Researcher: The target is a bacterial carbonic anhydrase: MKFCTAINCMDGRVQLPVIKYLQNRFDAEYVDAITEAGANRVLAIRDDPHLVESMLEKLKISLEKHHSVGVAIVGHYDCAGNPADRDEQIKHTKETIDFIHRHYPKIEIIGLWVDENWKVNEVA

The starting nanobody, numbered sequentially, is: QVQLQESGGGLVQPGGSLRLSCAASGDILGFILMGWYRQAPGHQRELVAVKLSSSSPSYTESVKGRFTISRDNARKMVYLQMNSLKPEDTAVYYCNALIYGRSGGRGRIDDYWGQGTQVTVSS

Computed backbone of the complex, before any changes:
Amino acid sequence: MKFCTAINCMDGRVQLPVIKYLQNRFDAEYVDAITEAGANRVLAIRDDPHLVESMLEKLKISLEKHHSVGVAIVGHYDCAGNPADRDEQIKHTKETIDFIHRHYPKIEIIGLWVDENWKVNEVA
Amino acid sequence: QVQLQESGGGLVQPGGSLRLSCAASGDILGFILMGWYRQAPGHQRELVAVKLSSSSPSYTESVKGRFTISRDNARKMVYLQMNSLKPEDTAVYYCNALIYGRSGGRGRIDDYWGQGTQVTVSS
Repeated sequence: MKFCTAINCMDGRVQLPVIKYLQNRFDAEYVDAITEAGANRVLAIRDDPHLVESMLEKLKISLEKHHSVGVAIVGHYDCAGNPADRDEQIKHTKETIDFIHRHYPKIEIIGLWVDENWKVNEVA
Repeated sequence: QVQLQESGGGLVQPGGSLRLSCAASGDILGFILMGWYRQAPGHQRELVAVKLSSSSPSYTESVKGRFTISRDNARKMVYLQMNSLKPEDTAVYYCNALIYGRSGGRGRIDDYWGQGTQVTVSS
């Protein structure tokens, strides 16, 4: 069994598009879901120790127990938990990628943007 | 301002033991993650051991059963006990911590690294 990891918003509109994209992108059967409202902001800003610790614990399970082959950091149009525009959300996504890479330097991490048509765009 | 300071490196014979220490100082509200990394010449830095505050430690496969990470929260210390040392363990060892600290009056979680301490395992 092959796993990959999505660090994604909890928003229901982006779940299936992101899952389908990542199954193809990483040639993975399963996509581990790590969600928060505006997950890319939570890990970029890191001002909430409870949310950050919870997300990192799940990431550790995905990478170390499921042997995830890649991680995606997802921002999306019309995100209540990250109301920033596309460019700022991509900045948060890149900051989150850099943060995770300092702890897992060998894992492939990509950034995704789900646009107003709910299409997935790889932006990092 | 938060700082990490390693100590305890040195030269040791194969089969020997060494204990690394890492002292954290500054305006610390909490520790999220503490770990040890190492870097040998010509290689990328690699994880050795890591502990989230709520979970069991994780170790890279080559050190399992030989190395133990531990912490003393009251003293703001993290340790790496290294037993049964091998020449392949020769590297600069870095303390790493993800710390919820205060800067400018507000809390933020940031990643901190020590300066590194040399461990050399040689006959």

Modeller: All structures and binding changes here are predictions, not measurements.

Researcher: What happens with L52P, G107A and D111N?

Modeller: They are predicted to be tolerated. Leu52 in CDR2 lies against the target's Leu56, Glu57 and Lys60, whereas proline reaches only Lys60. Neutral Asn111 gives up the salt bridge to target Arg102 and the hydrogen bond to His103. The contacts don't explain why this costs so little.

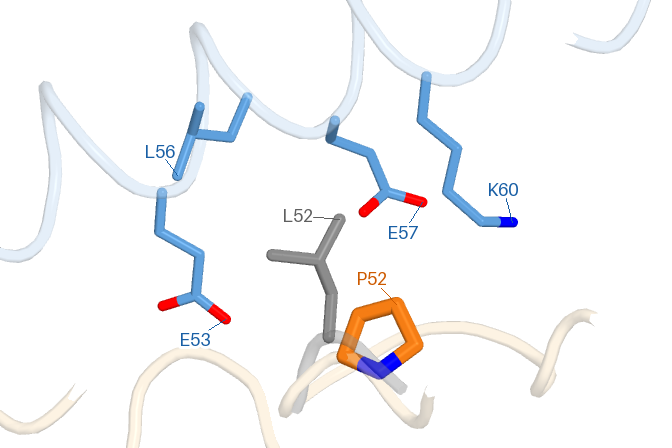
L52P beside target Leu56, Glu57 and Lys60, with old side chains gray, new ones orange and target residues blue. In every panel, a dashed line is a polar contact in that particular model; the text follows the consensus of the predictions, so the two can differ.

Researcher: And S55R, R108M and I109S?

Modeller: Predicted affinity holds steady. Position 55 trades a hydrogen bond to target Lys60 for a salt bridge to Glu57. In CDR3, Met108 loses arginine's hydrogen bond to the target's Ile45 backbone. Ser109 drops isoleucine's packing but keeps its main-chain bonds to target Arg46.

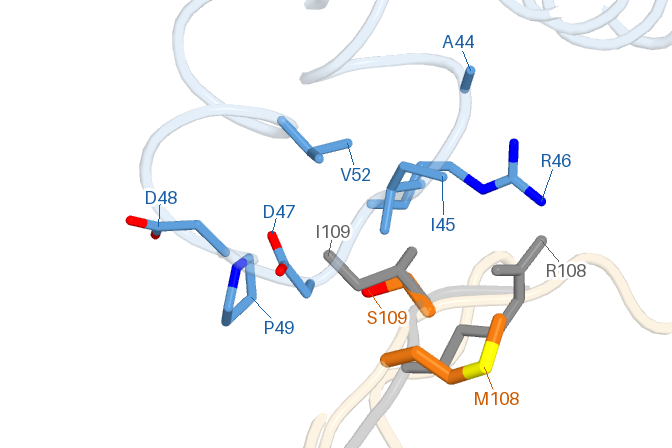
I109S and R108M near target Ile45, Arg46 and Pro49.

Researcher: What about L98Y, I109Y and D111Q?

Modeller: This variant is predicted to bind far worse, with no reliable docked arrangement. Tyrosines may crowd the places where Leu98 meets target Phe99 and Ile109 meets Arg46, Pro49 and Val52, but no single change can be blamed.

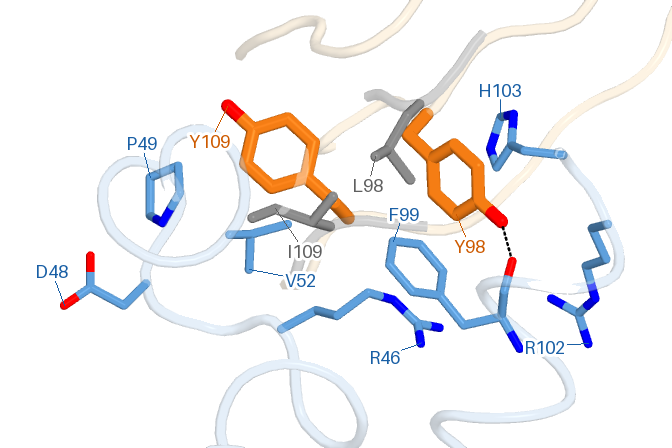
I109Y and L98Y with target Arg46, Pro49, Val52 and Phe99.

Researcher: How do S55E and S56Y fare?

Modeller: They are expected neither to help nor to hurt. Glu55 loses serine's hydrogen bond to target Lys60. Tyr56 still bonds to that lysine through its backbone, which probably makes the side chain replaceable.

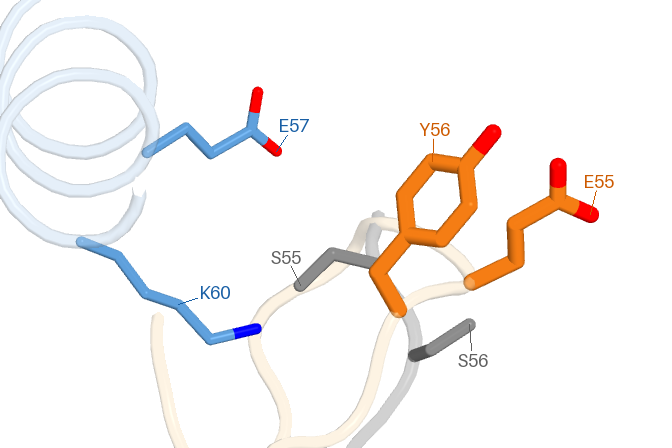
S56Y and S55E near target Glu57 and Lys60.

Researcher: And I109D alone?

Modeller: Predicted affinity falls, and the binder's placement becomes uncertain. Although target Arg46 is close, a carboxylate probably sits poorly against nonpolar Pro49 and Val52, where shedding its water would be costly.

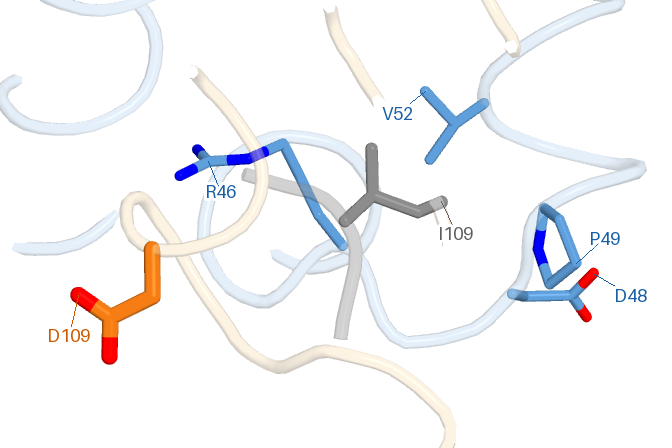
I109D laid onto the earlier design's pose, with target Arg46, Pro49 and Val52.

Researcher: What do F31M, S58T and I109A do?

Modeller: Together they are predicted to be tolerated. Position 31 makes no lasting contact either way. Thr58 retains the hydroxyl that bonds to target Lys60 and Glu64 and adds packing against both, while Ala109 keeps only its backbone bonds to Arg46.

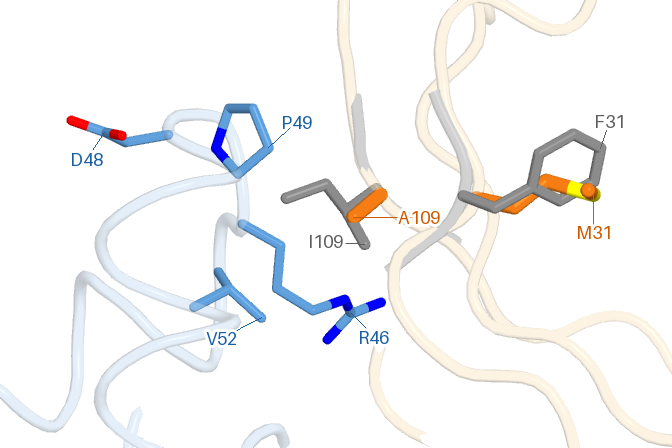
I109A and F31M, with target Arg46, Pro49 and Val52.

Researcher: What of I32R and L33T in CDR1?

Modeller: They are expected to hurt, and no dependable complex emerges. Ile32 rests on target Pro49 and Glu53, while Leu33 only grazes His103. Losing that nonpolar cover may matter, though the changes aren't separated.

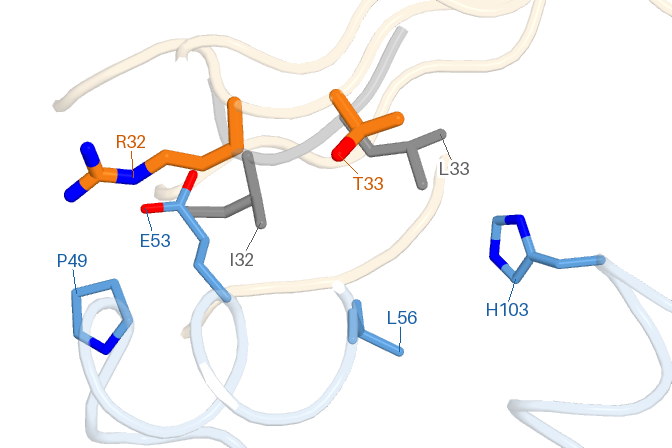
I32R and L33T near target Pro49, Glu53 and His103.

Researcher: And I109A by itself?

Modeller: Predicted affinity stays about level. Alanine gives up the packing against target Arg46, Pro49 and Val52, yet the backbone bonds to Arg46 survive. This suggests the main chain does much of the work here.

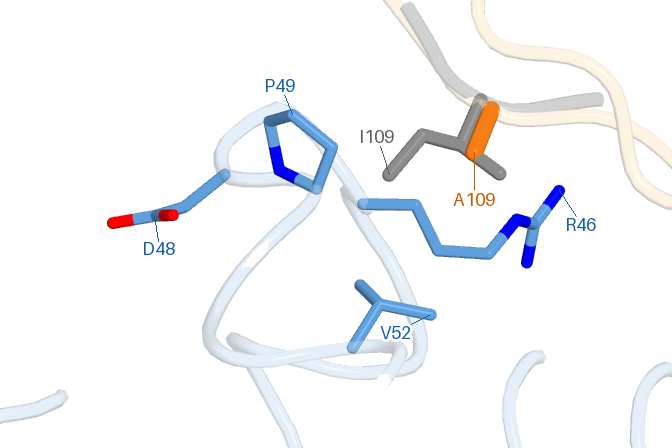
I109A beside target Arg46, Pro49 and Val52.

Researcher: How about L52A with S58A?

Modeller: The pair is predicted to be damaging, leaving no trustworthy binding mode. Alanines remove both Leu52's bulk and Ser58's hydroxyl, perhaps stripping too much from CDR2's hold around target Lys60.

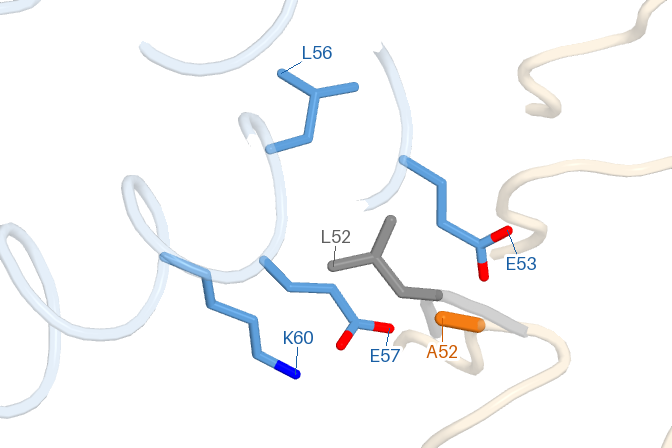
L52A with target Leu56, Glu57 and Lys60.

Researcher: And L33I with S58D?

Modeller: Predicted binding is much the same. Ile33 remains peripheral. Asp58 replaces serine's hydrogen bonds with a salt bridge to target Lys60, but also sits near the negative Glu64, so attraction and repulsion may cancel.

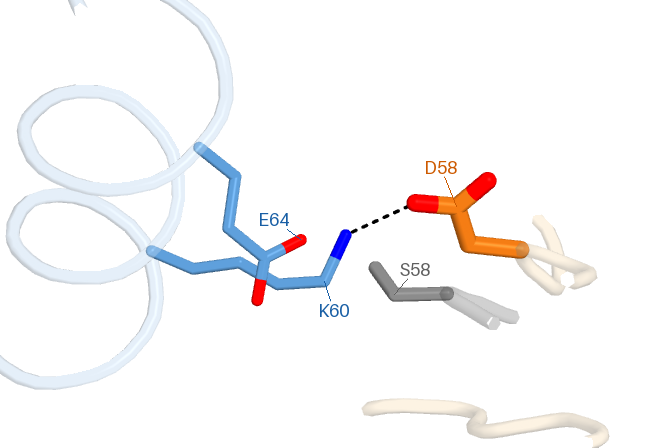
S58D with target Lys60 and Glu64.

Researcher: What does I109V do?

Modeller: Predicted affinity rises, and this variant becomes the running best. Valine keeps the backbone bonds to target Arg46 and the packing on Arg46 and Pro49, though not Val52. It may fit more comfortably than isoleucine while covering surface that alanine cannot.

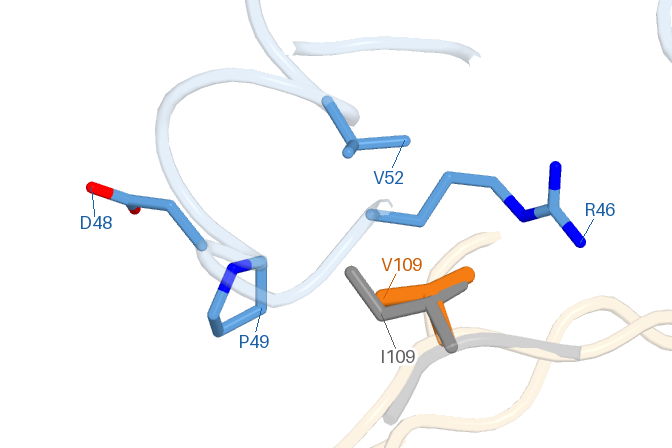
I109V against target Arg46, Pro49 and Val52.

Researcher: Then M34T, S53D and G107L on top?

Modeller: They are predicted to be advantageous, and all carry forward into the running best. Ser53, only brushing target Glu53 in the Val109 design, becomes an aspartate whose backbone bonds to it despite their like charges. Thr34 makes no stable contact and Leu107 merely skims target Asp47, so the source of the gain is unclear.

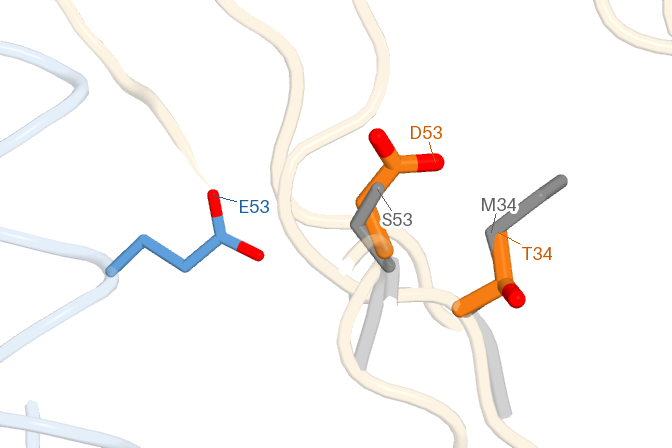
S53D and M34T, with target Glu53.

Researcher: What about I32V and D53S?

Modeller: Predicted affinity hardly moves. Val32 covers target Pro49 and Glu53 as isoleucine does. Ser53 keeps the backbone bond to Glu53 and removes the like charge, without a net benefit in this pairing.

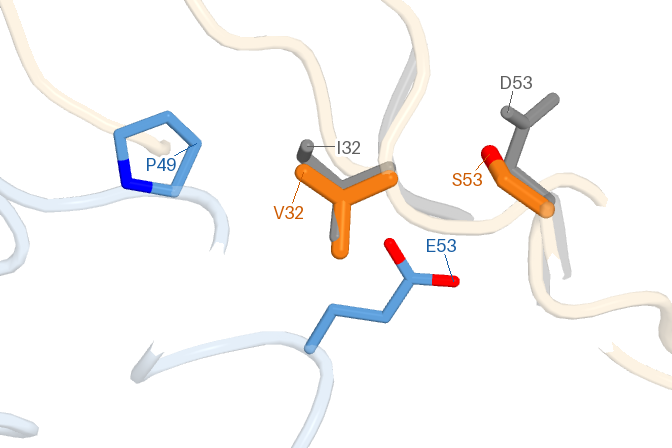
I32V and D53S near target Pro49 and Glu53.

Researcher: And T34M with D110Y?

Modeller: These are predicted to be tolerated. Position 34 still has no steady partner. Tyr110 abandons aspartate's salt bridge to target Arg46, while neighbouring Asp111 gains contacts with target Phe99 and His103, possibly compensating.

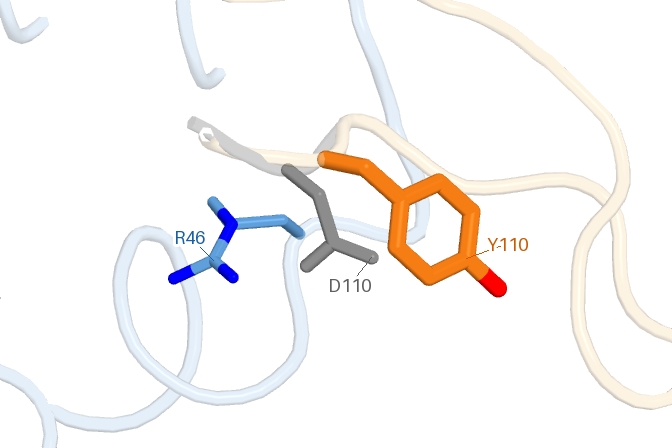
D110Y near target Arg46.

Researcher: What if D53S comes with V109I?

Modeller: Predicted affinity decreases. Ser53 bonds to target Glu53 through its side chain instead of its backbone, and Ile109 makes the same contacts as valine now does. Those contacts don't explain the drop, but it agrees with the earlier preference for valine.

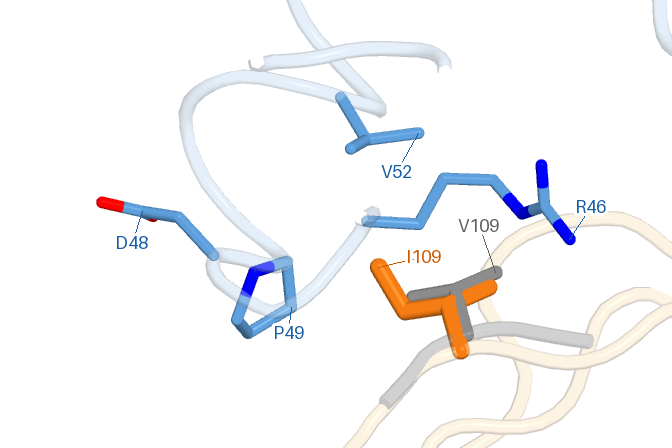
V109I beside target Arg46, Pro49 and Val52.

Researcher: And D53S with D110Y?

Modeller: This variant is predicted to bind better and becomes the running best. Ser53 bonds to target Glu53 through both backbone and hydroxyl, without charge repulsion. Tyr110 again loses the Arg46 salt bridge as Asp111 gains target Phe99 and His103. Neither change brought a gain in its other pairings, so the credit stays with the combination.

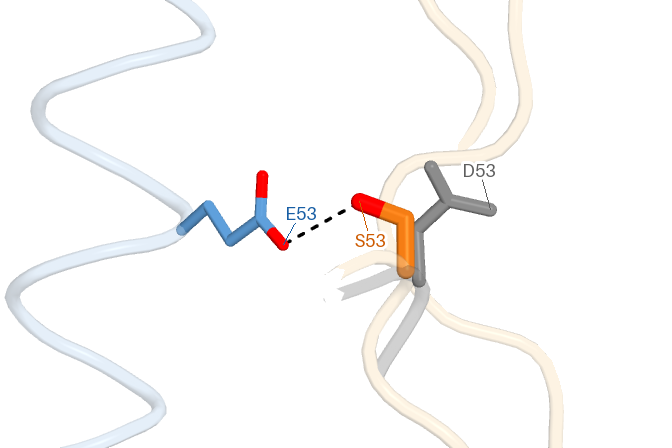
D53S with target Glu53.

Researcher: What follows from I32N and V109E?

Modeller: Predicted affinity falls sharply, and no convincing complex remains. Asparagine replaces Ile32's nonpolar contact with target Glu53, and glutamate brings charge toward Pro49 and Val52. The latter echoes I109D, though either change could contribute.

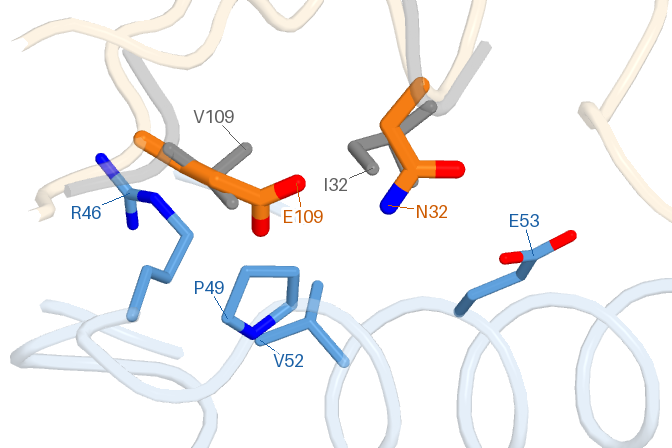
V109E and I32N near target Arg46, Pro49, Val52 and Glu53.

Researcher: And I32A?

Modeller: It is expected to hurt. Alanine still touches target Glu53, but the binder's Ser53 and Ser54 lose their hydrogen bonds to that glutamate, and new contacts elsewhere, including Tyr100's bond to it, evidently don't compensate. A larger side chain at 32 may help hold this arrangement together.

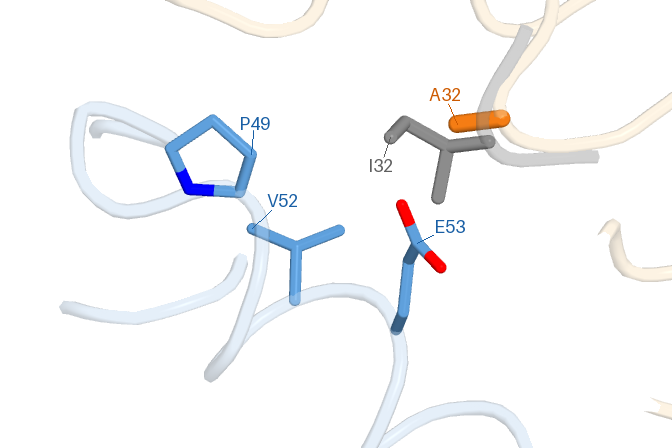
I32A near target Pro49, Val52 and Glu53.

Researcher: Which design is best overall?

Modeller: The one carrying M34T, G107L, I109V and D110Y, with position 53 back to serine. It is predicted to bind far better than the start, with a confidently modelled interface: QVQLQESGGGLVQPGGSLRLSCAASGDILGFILTGWYRQAPGHQRELVAVKLSSSSPSYTESVKGRFTISRDNARKMVYLQMNSLKPEDTAVYYCNALIYGRSGGRLRVYDYWGQGTQVTVSS

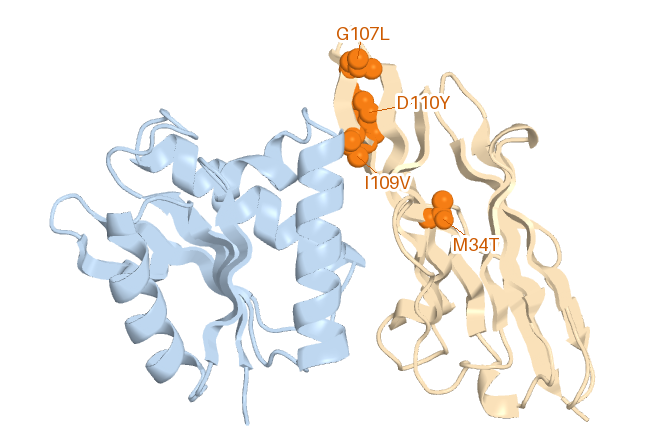
The final complex, with the target pale blue, the binder pale orange and side chains differing from the start as orange spheres.

Researcher: So what does this target want from a binder?

Modeller: The predictions favor a CDR3 backbone bonded to target Arg46, with a compact nonpolar side chain at 109, preferably valine, against Pro49 and Val52. They favor isoleucine or valine at binder position 32, beside target Glu53, with Ser53 and Ser54 hydrogen bonding to that glutamate. Binder Leu52 covers target Leu56, Glu57 and Lys60, and a hydroxyl at 58 reaches Glu64. Binder Tyr37, Leu98 and Asp111 hold the patch formed by target Phe99, Arg102 and His103. Positions 55 and 56 accept varied side chains, and the salt bridge from 110 appears dispensable.

The predictions disfavor acidic residues at 109, alanine at 32, and alanines at 52 and 58 together. Polar residues at 32 and tyrosines at 98 and 109 also look risky, although they appear only alongside other changes.